# Reviewing a minibinder for bacterial RNA 2',3'-cyclic phosphodiesterase

The binder covered a stretch of strands and flanking loops on bacterial RNA 2',3'-cyclic phosphodiesterase, a surface that mixes aromatic and other nonpolar side chains with charged ones. Everything said here about structure and binding came from computed predictions, not measurements.

Target sequence: MIRAFIAVSLASVVIEEIAKVQRALQSAKGDIRWTRAEGWHLTLKFLGDISPAHVTPIVEALGRALATEPPLHVVAQGLGAFPHLKHPRVVWAGVHGEGLAALSEKIETALRALDFPPEERALTPHLTLGRVRSLRGWEQVLSVVQAHEQARFGESEITEVTLYQSDLQPTGAVYRALGAIALTPQHTA

Starting binder, 64 residues: MERKFKIYWFLESPDGQTVVRTVSKFTRTRRQAERFVRRLIARFKRRYPQYADWESEYDIDGEF

The predicted pose of the binder on its target:
């Protein structure tokens, strides 16, 4: 079994702006396992633990579903936490774009025959910045989060959708691309 | 009298992937809402074996 998910990356200039804010969050000395910026991605669909035999069918289904999907414009804006600020599990930076819901729906439809659970639509699309281990020091981190609820980190174009494998290593999670689908300009055919 | 409970529940992988899901449920007591979400998670893991070995937790909040 391999652990897999489908995600997109943001422009490096946006990642750099979010990294500055993550350093401010780290300085607040909360009990949080912070993620590395090199691994930041916007997850569109979790697949859980799957058979490696599903990799090729998934990549092929995505390729067919996204064959004419154009690049998407997104804005990275705002800090928050899931499930809520009083009892956080995940600290995040928000990502907003009109086409994200449609892209996610195409992915859901493409993979329906493989019987994955539907993704939760009530959650803000986001980059995960840290995973909370306890509420020790959380009030200080929360102050930084609240100060940046409206902060704008920049704009990015999404040009590729990737199937990733996730592995745990001593240094943290490591992601390996199993397949990627380029998003292409609209055709007139 | 039934109250609306907003329930967050989540699945965590050993490498730190965290799936967050929500559900609202009307019950008379918080304890009934807790029983509902524990049963929901158990059914979810049986239905979707991709998550069978993930850790699960929940947090129940009042009406939002």
């Amino acid at each position: 079994m391999i652990r897999a998910f489908i995600a997109v990356s943001l422009a490096s200039v946006v990642i750099e702006e979010i990294a500055k804010v993550q350093r401010a969050l780290q300085s607040a000395k909360g009990d949080i396992r912070w993620t590395r910026a090199e691994g930041w991605h916007l997850t569109l669909k979790f697949l859980g633990d799957i058979s490696p035999a599903h990799v090729t069918p998934i990549v092929e289904a995505l390729g067919r579903a996204l064959a004419t999907e154009p690049p998407l414009h997104v804005v990275a804006q705002g800090l928050g936490a899931f499930p809520h600020l009083k009892h956080p599990r995940v600290v995040w930076a928000g990502v907003h774009g009109e086409g994200l819901a449609a892209l996610s729906e195409k992915i859901e439809t493409a993979l329906r025959a493989l019987d994955f659970p539907p993704e939760e639509r009530a959650l803000t699309p986001h980059l995960t910045l840290g995973r909370v281990r306890s509420l020790r020091g959380w009030e200080q981190v929360l102050s930084v989060v609240q100060a940046h609820e409206q902060a704008r980190f920049g704009e990015s174009e999404i040009t590729e959708v990737t199937l990733y494998q996730s592995d745990l290593q001593p240094t943290g999670a490591v992601y390996r691309a199993l397949g990627a689908i380029a998003l292409t300009p609209q055709h007139t055919a | 009298m039934e109250r609306k409970f907003k329930i967050y529940w989540f699945l965590e992988s050993p490498d730190g992937q965290t799936v967050v899901r929500t559900v609202s449920k009307f019950t008379r007591t918080r304890r009934q809402a807790e029983r509902f979400v524990r049963r929901l998670i158990a059914r979810f893991k049986r239905r979707y074996p991709q998550y069978a070995d993930w850790e699960s937790e929940y947090d129940i909040d009042g009406e939002f």

Every swap was in the binder. Each variant was built on the running best, initially the starting design, and compared with it.

## Proline 14 to leucine, aspartate 15 to tryptophan, arginine 21 to histidine

In a binder loop, Pro14 rested on target Arg3, while Asp15 formed a salt bridge with that arginine and a hydrogen bond with target Ser166. Arg21, on the binder's second strand, hydrogen-bonded to the backbone of target Pro118.

The variant ranked far worse and could not be placed reliably on the target. Losing the charge pair may have contributed.

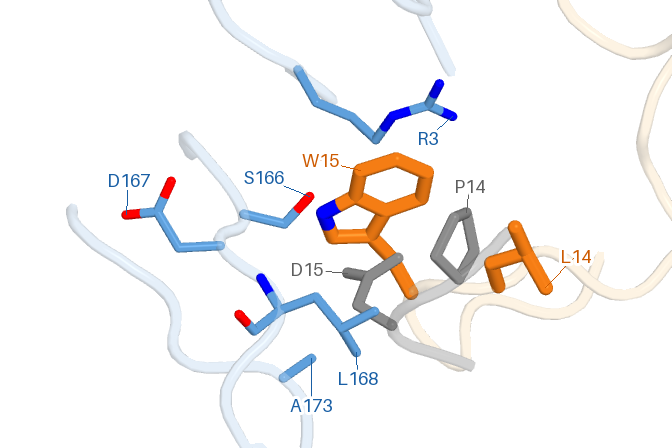
Aspartate 15 to tryptophan and proline 14 to leucine near target Arg3 and Ser166, with old side chains gray, new ones orange and target residues blue. Each close-up shows one of several predicted models, with close polar atoms joined by dashes; the discussion ignores those that don't recur across predictions.

## Arginine 21 to glutamate, glutamine 50 to tyrosine, aspartate 59 to alanine

Binder Arg21 bonded to target Pro118, and loop residue Gln50 lay against target Gly48 and Phe116. Asp59, on the binder's third strand, grazed target Pro83 and His87.

Computed binding went down sharply, and no dependable pose emerged. Glutamate could not donate arginine's hydrogen bond, though that effect was not isolated.

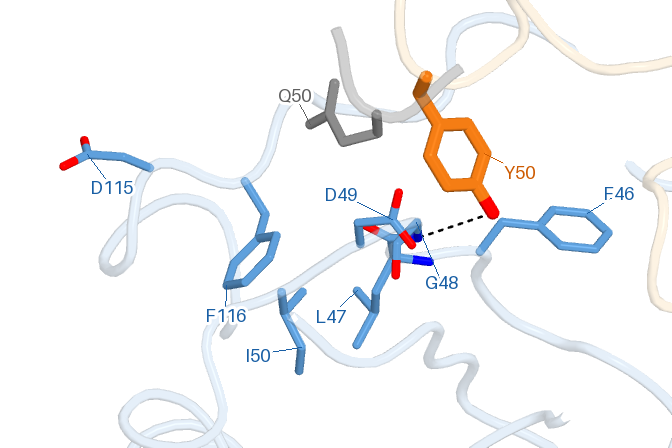
Glutamine 50 to tyrosine beside target Gly48, Asp49 and Phe116.

## Glutamate 12 to valine, phenylalanine 44 to tyrosine, tyrosine 51 to asparagine

Glu12, on the binder's first strand, paired with target Arg89. Helix residue Phe44 and loop residue Tyr51 leaned on target Pro117, and the tyrosine also hydrogen-bonded to the backbone of target Phe46.

The result was a large predicted loss, with the pose unresolved. Asparagine was plausibly too short to fill the tyrosine's place.

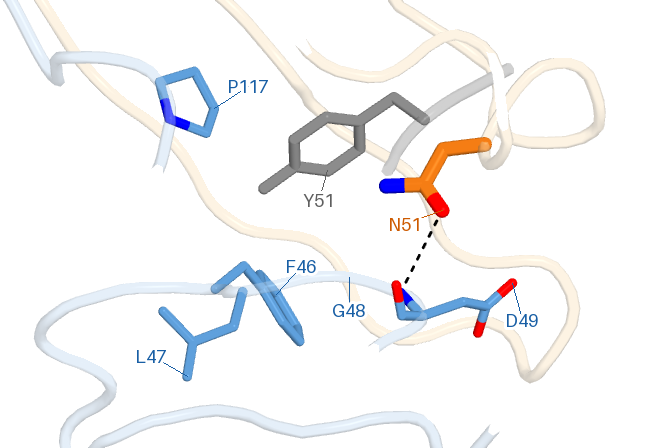
Tyrosine 51 to asparagine near target Phe46, Gly48 and Pro117.

## Phenylalanine 10 to valine, threonine 18 to valine, aspartate 59 to methionine

Across the binder's strands, Phe10 touched target Pro83 and Arg89, Thr18 met target Val90, and Asp59 skimmed target Pro83 and His87.

This combination ranked far lower. Both valines kept their predecessors' partners and Met59 reached target His84 and His87, but the binder shifted, losing packing against target Arg3 and a hydrogen bond to target Arg131. Those losses may have outweighed the new contacts.

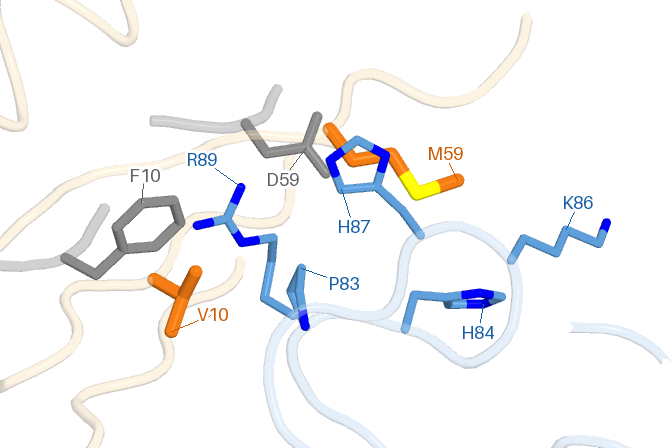
Aspartate 59 to methionine and phenylalanine 10 to valine near target Pro83, His87 and Arg89.

## Arginine 21 to tyrosine, tyrosine 51 to glutamate, tryptophan 54 to asparagine

Binder Tyr51 and Trp54 both covered target Gly48, with the tryptophan also hydrogen-bonding to target Asp49. Binder Arg21 held the backbone of target Pro118.

Predicted binding was much weaker, with no trustworthy placement. Trading two loop aromatics for smaller polar groups probably removed useful packing.

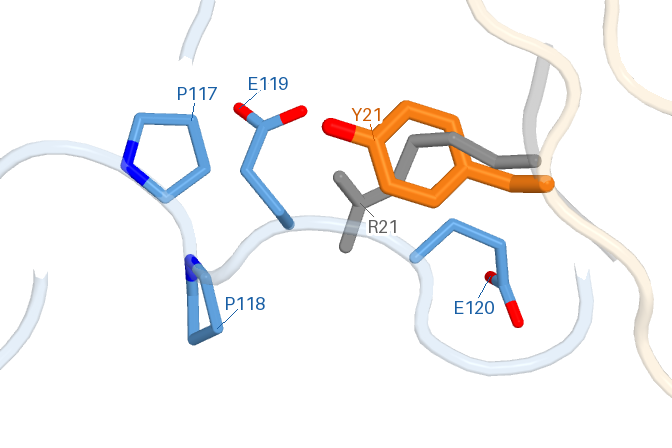
Arginine 21 to tyrosine, overlaid on the earlier pose near target Pro118 and Glu119.

## Threonine 22 to lysine, phenylalanine 44 to aspartate, tyrosine 51 to asparagine

The backbone of binder Thr22 hydrogen-bonded to target Glu120, while binder Phe44 and Tyr51 rested on target Pro117.

The variant ranked far worse. In a shifted pose, Asp44 formed a salt bridge with target Arg121, but Lys22 had no steady partner and Asn51 hardly reached the surface. The charge pair apparently could not compensate.

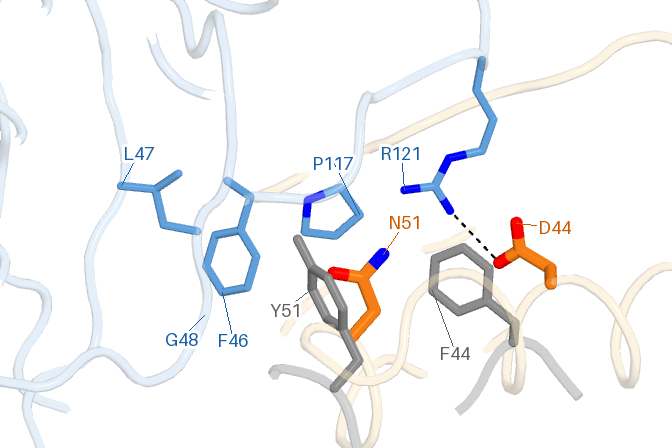
Tyrosine 51 to asparagine and phenylalanine 44 to aspartate near target Phe46, Pro117 and Arg121.

## Serine 13 to phenylalanine, valine 19 to threonine, valine 20 to alanine

Binder strand residues Ser13, Val19 and Val20 touched target Arg3, Phe46 and Leu123, respectively.

A large predicted loss followed, leaving the pose uncertain. Crowding at position 13 or reduced nonpolar surface on the second strand could explain it.

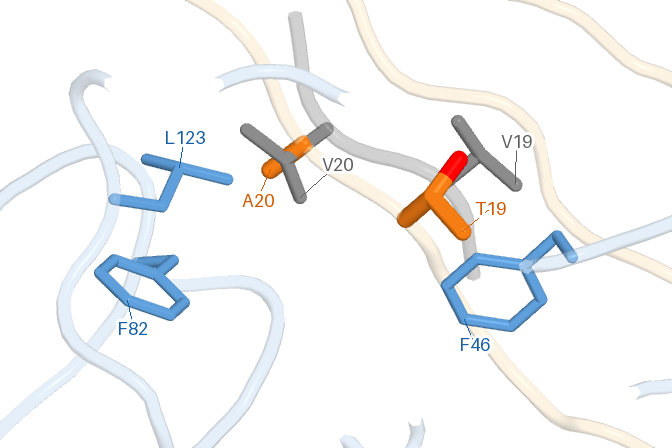
Valine 20 to alanine and valine 19 to threonine, overlaid on the earlier pose near target Phe46, Phe82 and Leu123.

## Aspartate 15 to arginine, arginine 21 to phenylalanine, tyrosine 48 to methionine, tyrosine 51 to alanine

Binder Asp15 paired with target Arg3, Arg21 bonded to target Pro118, and both loop tyrosines lay on target Pro117.

Computed binding fell steeply, and no reliable complex was modelled. A positive charge facing target Arg3 likely turned attraction into repulsion, alongside the loss of both tyrosine rings.

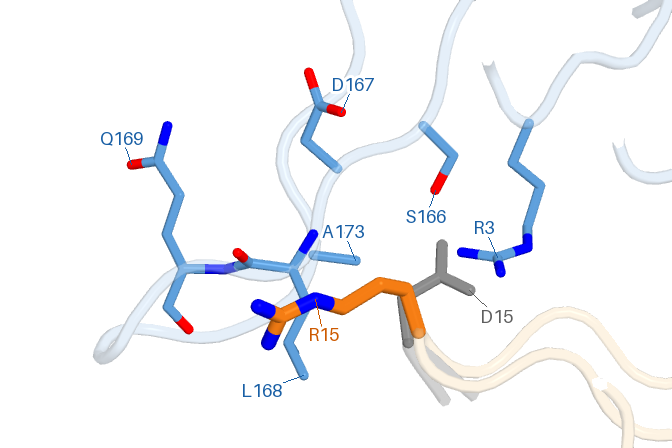
Aspartate 15 to arginine, overlaid on the earlier pose near target Arg3 and Ser166.

## Proline 14 to tryptophan, aspartate 15 to leucine, glycine 16 to glutamine, arginine 21 to lysine

Binder Pro14 and Asp15 contacted target Arg3, the Gly16 backbone hydrogen-bonded to target Arg131, and Arg21 reached target Pro118.

This variant ranked far lower and lacked a credible pose. Removal of the aspartate's charge was again a suspect.

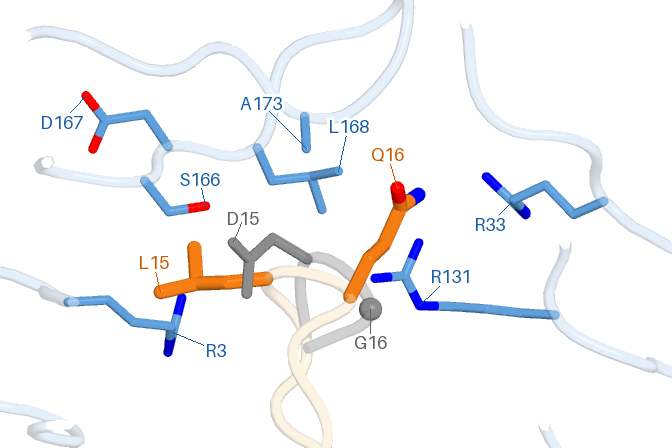
Aspartate 15 to leucine and glycine 16 to glutamine, overlaid on the earlier pose near target Arg3 and Arg131.

## Glutamate 12 to phenylalanine, proline 14 to lysine, glutamine 50 to arginine

Binder Glu12 formed a salt bridge with target Arg89, Pro14 touched target Arg3, and Gln50 met target Gly48, Asp49 and Phe116.

The variant ranked better and became the running best. Phe12 settled against target Val90 and Arg131, Lys14 brushed target Leu168, and Arg50 retained contact with target Asp49 and Phe116. Binder Tyr8 and Phe10 also reached target Phe82, suggesting that broader nonpolar packing along the first strand helped.

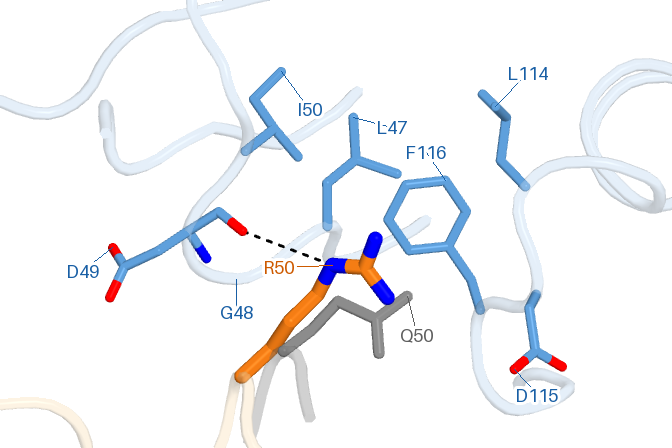
Glutamine 50 to arginine beside target Asp49, Asp115 and Phe116.

## Glutamine 17 to serine, tyrosine 48 to proline, arginine 50 to lysine, aspartate 53 to threonine

Binder Gln17 lay against target Phe5 and Phe46. In the loop after the helix, Tyr48 and Arg50 touched target Phe116, and Asp53 paired with target Arg3.

Predicted binding became far weaker, with no clear placement. Serine may have left a gap, and proline may have distorted the loop.

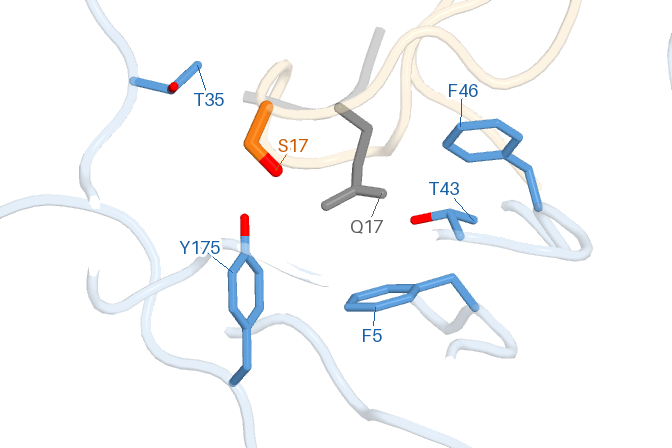
Glutamine 17 to serine, overlaid on the earlier pose near target Phe5, Thr43 and Phe46.

## Aspartate 15 to isoleucine, arginine 47 to tyrosine, aspartate 53 to glutamate

Both binder aspartates formed salt bridges with target Arg3, as helix residue Arg47 did with target Asp115.

The swaps brought a large predicted loss. The binder moved, and Ile15 nestled against target Leu168, Ala173 and Tyr175, while Tyr47 and Glu53 found no lasting partners. Nonpolar contact seemed a poor substitute for these charge pairs.

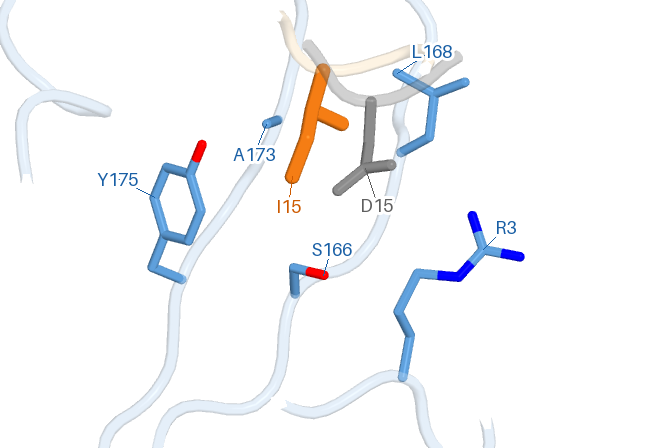
Aspartate 15 to isoleucine among target Arg3, Leu168 and Tyr175.

## Phenylalanine 10 to valine, valine 20 to proline, aspartate 59 to phenylalanine

Binder Phe10 covered target Phe82, Pro83, Arg89 and Val90. Binder Val20 touched target Phe82 and Leu123, and Asp59 now paired with target Arg89.

Computed binding went up, and all three swaps were carried forward. In a shifted pose, Val10 still met target Phe82 and Pro83, Pro20 fitted against target Phe82, Thr124 and His126, and Phe59 spread over target Pro83, His84, Lys86 and His87. The new rings plausibly matched these surfaces better. Val10 had also appeared in a large loss, so its own contribution was unclear.

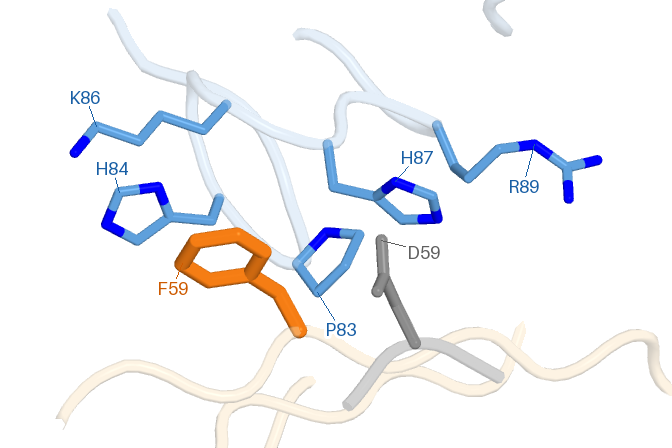
Aspartate 59 to phenylalanine beside target Pro83, His84, Lys86 and His87.

## Glycine 16 to asparagine, phenylalanine 44 to tyrosine, glutamate 57 to serine, tyrosine 58 to phenylalanine

Binder Gly16 only skirted target Arg131 and Tyr175, and Phe44 no longer had a steady partner. On the third strand, Glu57 engaged target Pro83, His87 and Arg89, while Tyr58 grazed the first two.

This set ranked higher and became the running best. Asn16 hydrogen-bonded to target Arg131 and Tyr175, and Tyr44 to target Glu119. Ser57 lost the salt bridge to target Arg89 but kept a hydrogen bond to target His87, and Phe58 stayed peripheral. The added hydrogen bonds probably helped, although Tyr44 had earlier featured in a losing combination.

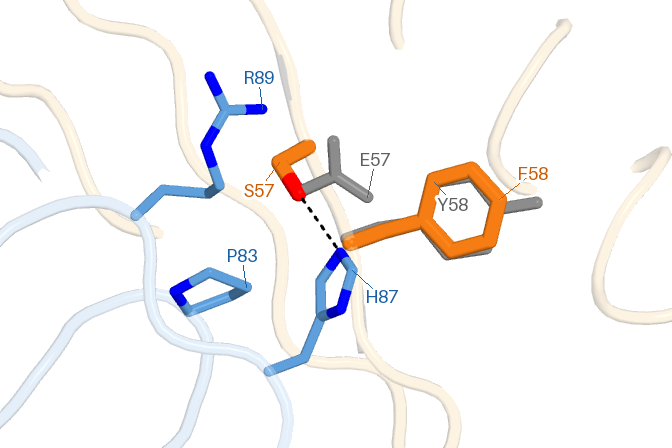
Glutamate 57 to serine and tyrosine 58 to phenylalanine near target Pro83, His87 and Arg89.

## Phenylalanine 12 to leucine, arginine 21 to asparagine, tyrosine 51 to alanine

Binder Phe12 rested on target Arg89 and Val90, and Arg21 on target Arg121. Binder Tyr51 touched target Phe46 and hydrogen-bonded to target Glu119.

Predicted binding was much weaker. Leu12 still reached target Val90, but Asn21 lost steady contact and Ala51 made only glancing ones. Every variant replacing Tyr51 had fared badly, making that swap the likeliest cause.

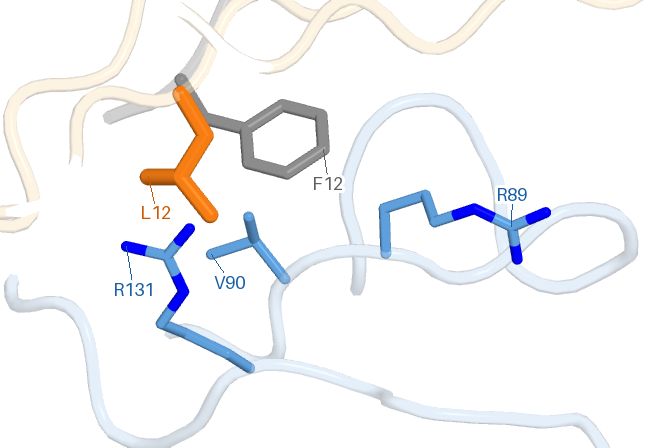
Phenylalanine 12 to leucine near target Arg89, Val90 and Arg131.

## Arginine 21 to glycine, tyrosine 48 to asparagine, arginine 50 to glutamine, phenylalanine 59 to methionine

Binder Arg21 touched target Arg121, Tyr48 and Arg50 engaged target Glu119, and Phe59 covered the target loop around His84.

The ranking was essentially unchanged, so the running best stayed. Gly21 and Asn48 made little contact, Gln50 rested on target Phe46, and Met59 kept most of the ring's partners. Arg21 therefore seemed dispensable here, despite its replacement in many losing variants.

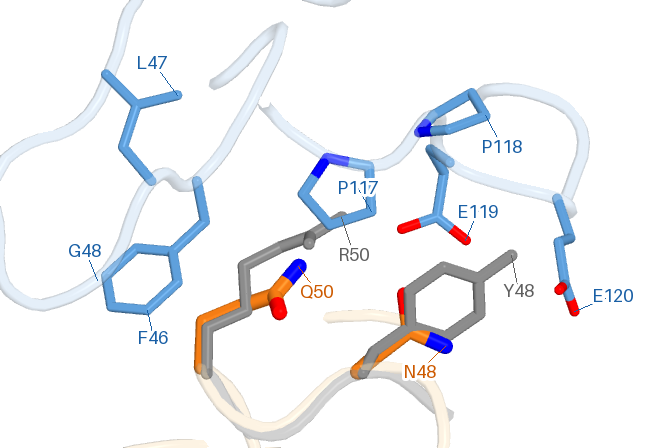
Arginine 50 to glutamine and tyrosine 48 to asparagine near target Phe46, Pro118 and Glu119.

## Tyrosine 8 to histidine, valine 37 to isoleucine, tyrosine 48 to asparagine

Binder Tyr8 lay on target Pro83 and His84, Tyr48 touched target Glu119, and helix residue Val37 had no steady target partner.

Computed binding stayed about level, and the swaps were not kept. His8 preserved the tyrosine's contacts, while Ile37 and Asn48 held none. A smaller ring apparently sufficed at position 8.

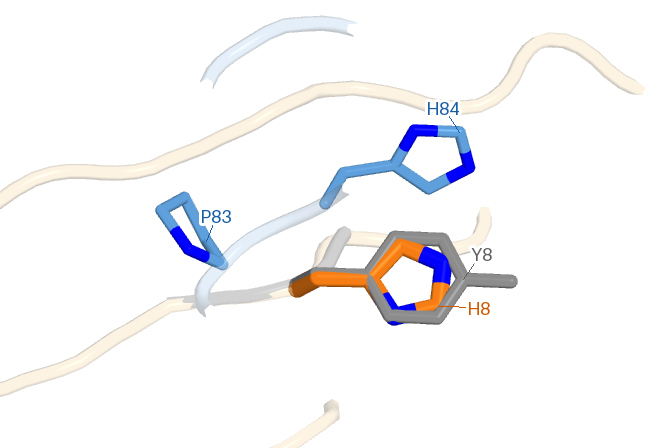
Tyrosine 8 to histidine beside target Pro83 and His84.

## The final design and what the predictions favored

The best design carried Val10, Phe12, Lys14, Asn16, Pro20, Tyr44, Arg50, Ser57, Phe58 and Phe59. It ranked far better than the start, with a confidently predicted interface.

Final binder: MERKFKIYWVLFSKDNQTVPRTVSKFTRTRRQAERFVRRLIARYKRRYPRYADWESSFFIDGEF

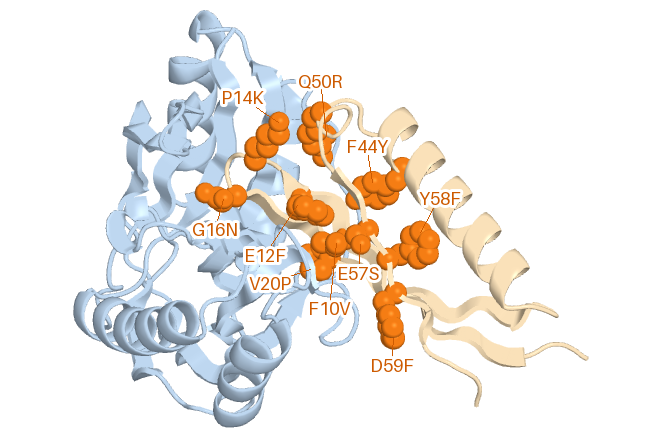
The whole final complex, with the target pale blue, the binder pale orange and side chains that differ from the start as orange spheres.

Because swaps always came in groups, preferences at single positions remained inferences. The predictions favored nonpolar side chains at binder positions 10, 12, 20 and 59, covering the target surface around Phe82, Pro83, His87 and Val90. They also favored a polar stretch, with binder Asp15 pairing with target Arg3, Asn16 hydrogen-bonding to target Arg131 and Tyr175, Gln17 to target His41 and Thr43, and Thr18 to target Thr128. Tyrosines suited binder positions 44 and 51, both bonding to target Glu119 and the latter also covering target Phe46.

In the final design, binder positions 8, 21, 37, 48 and 50 tolerated some change, and position 59 accepted methionine. The predictions argued most consistently against removing the negative charge of binder Asp15 or the aromatic side chain of Tyr51, since every variant doing either suffered a large predicted loss.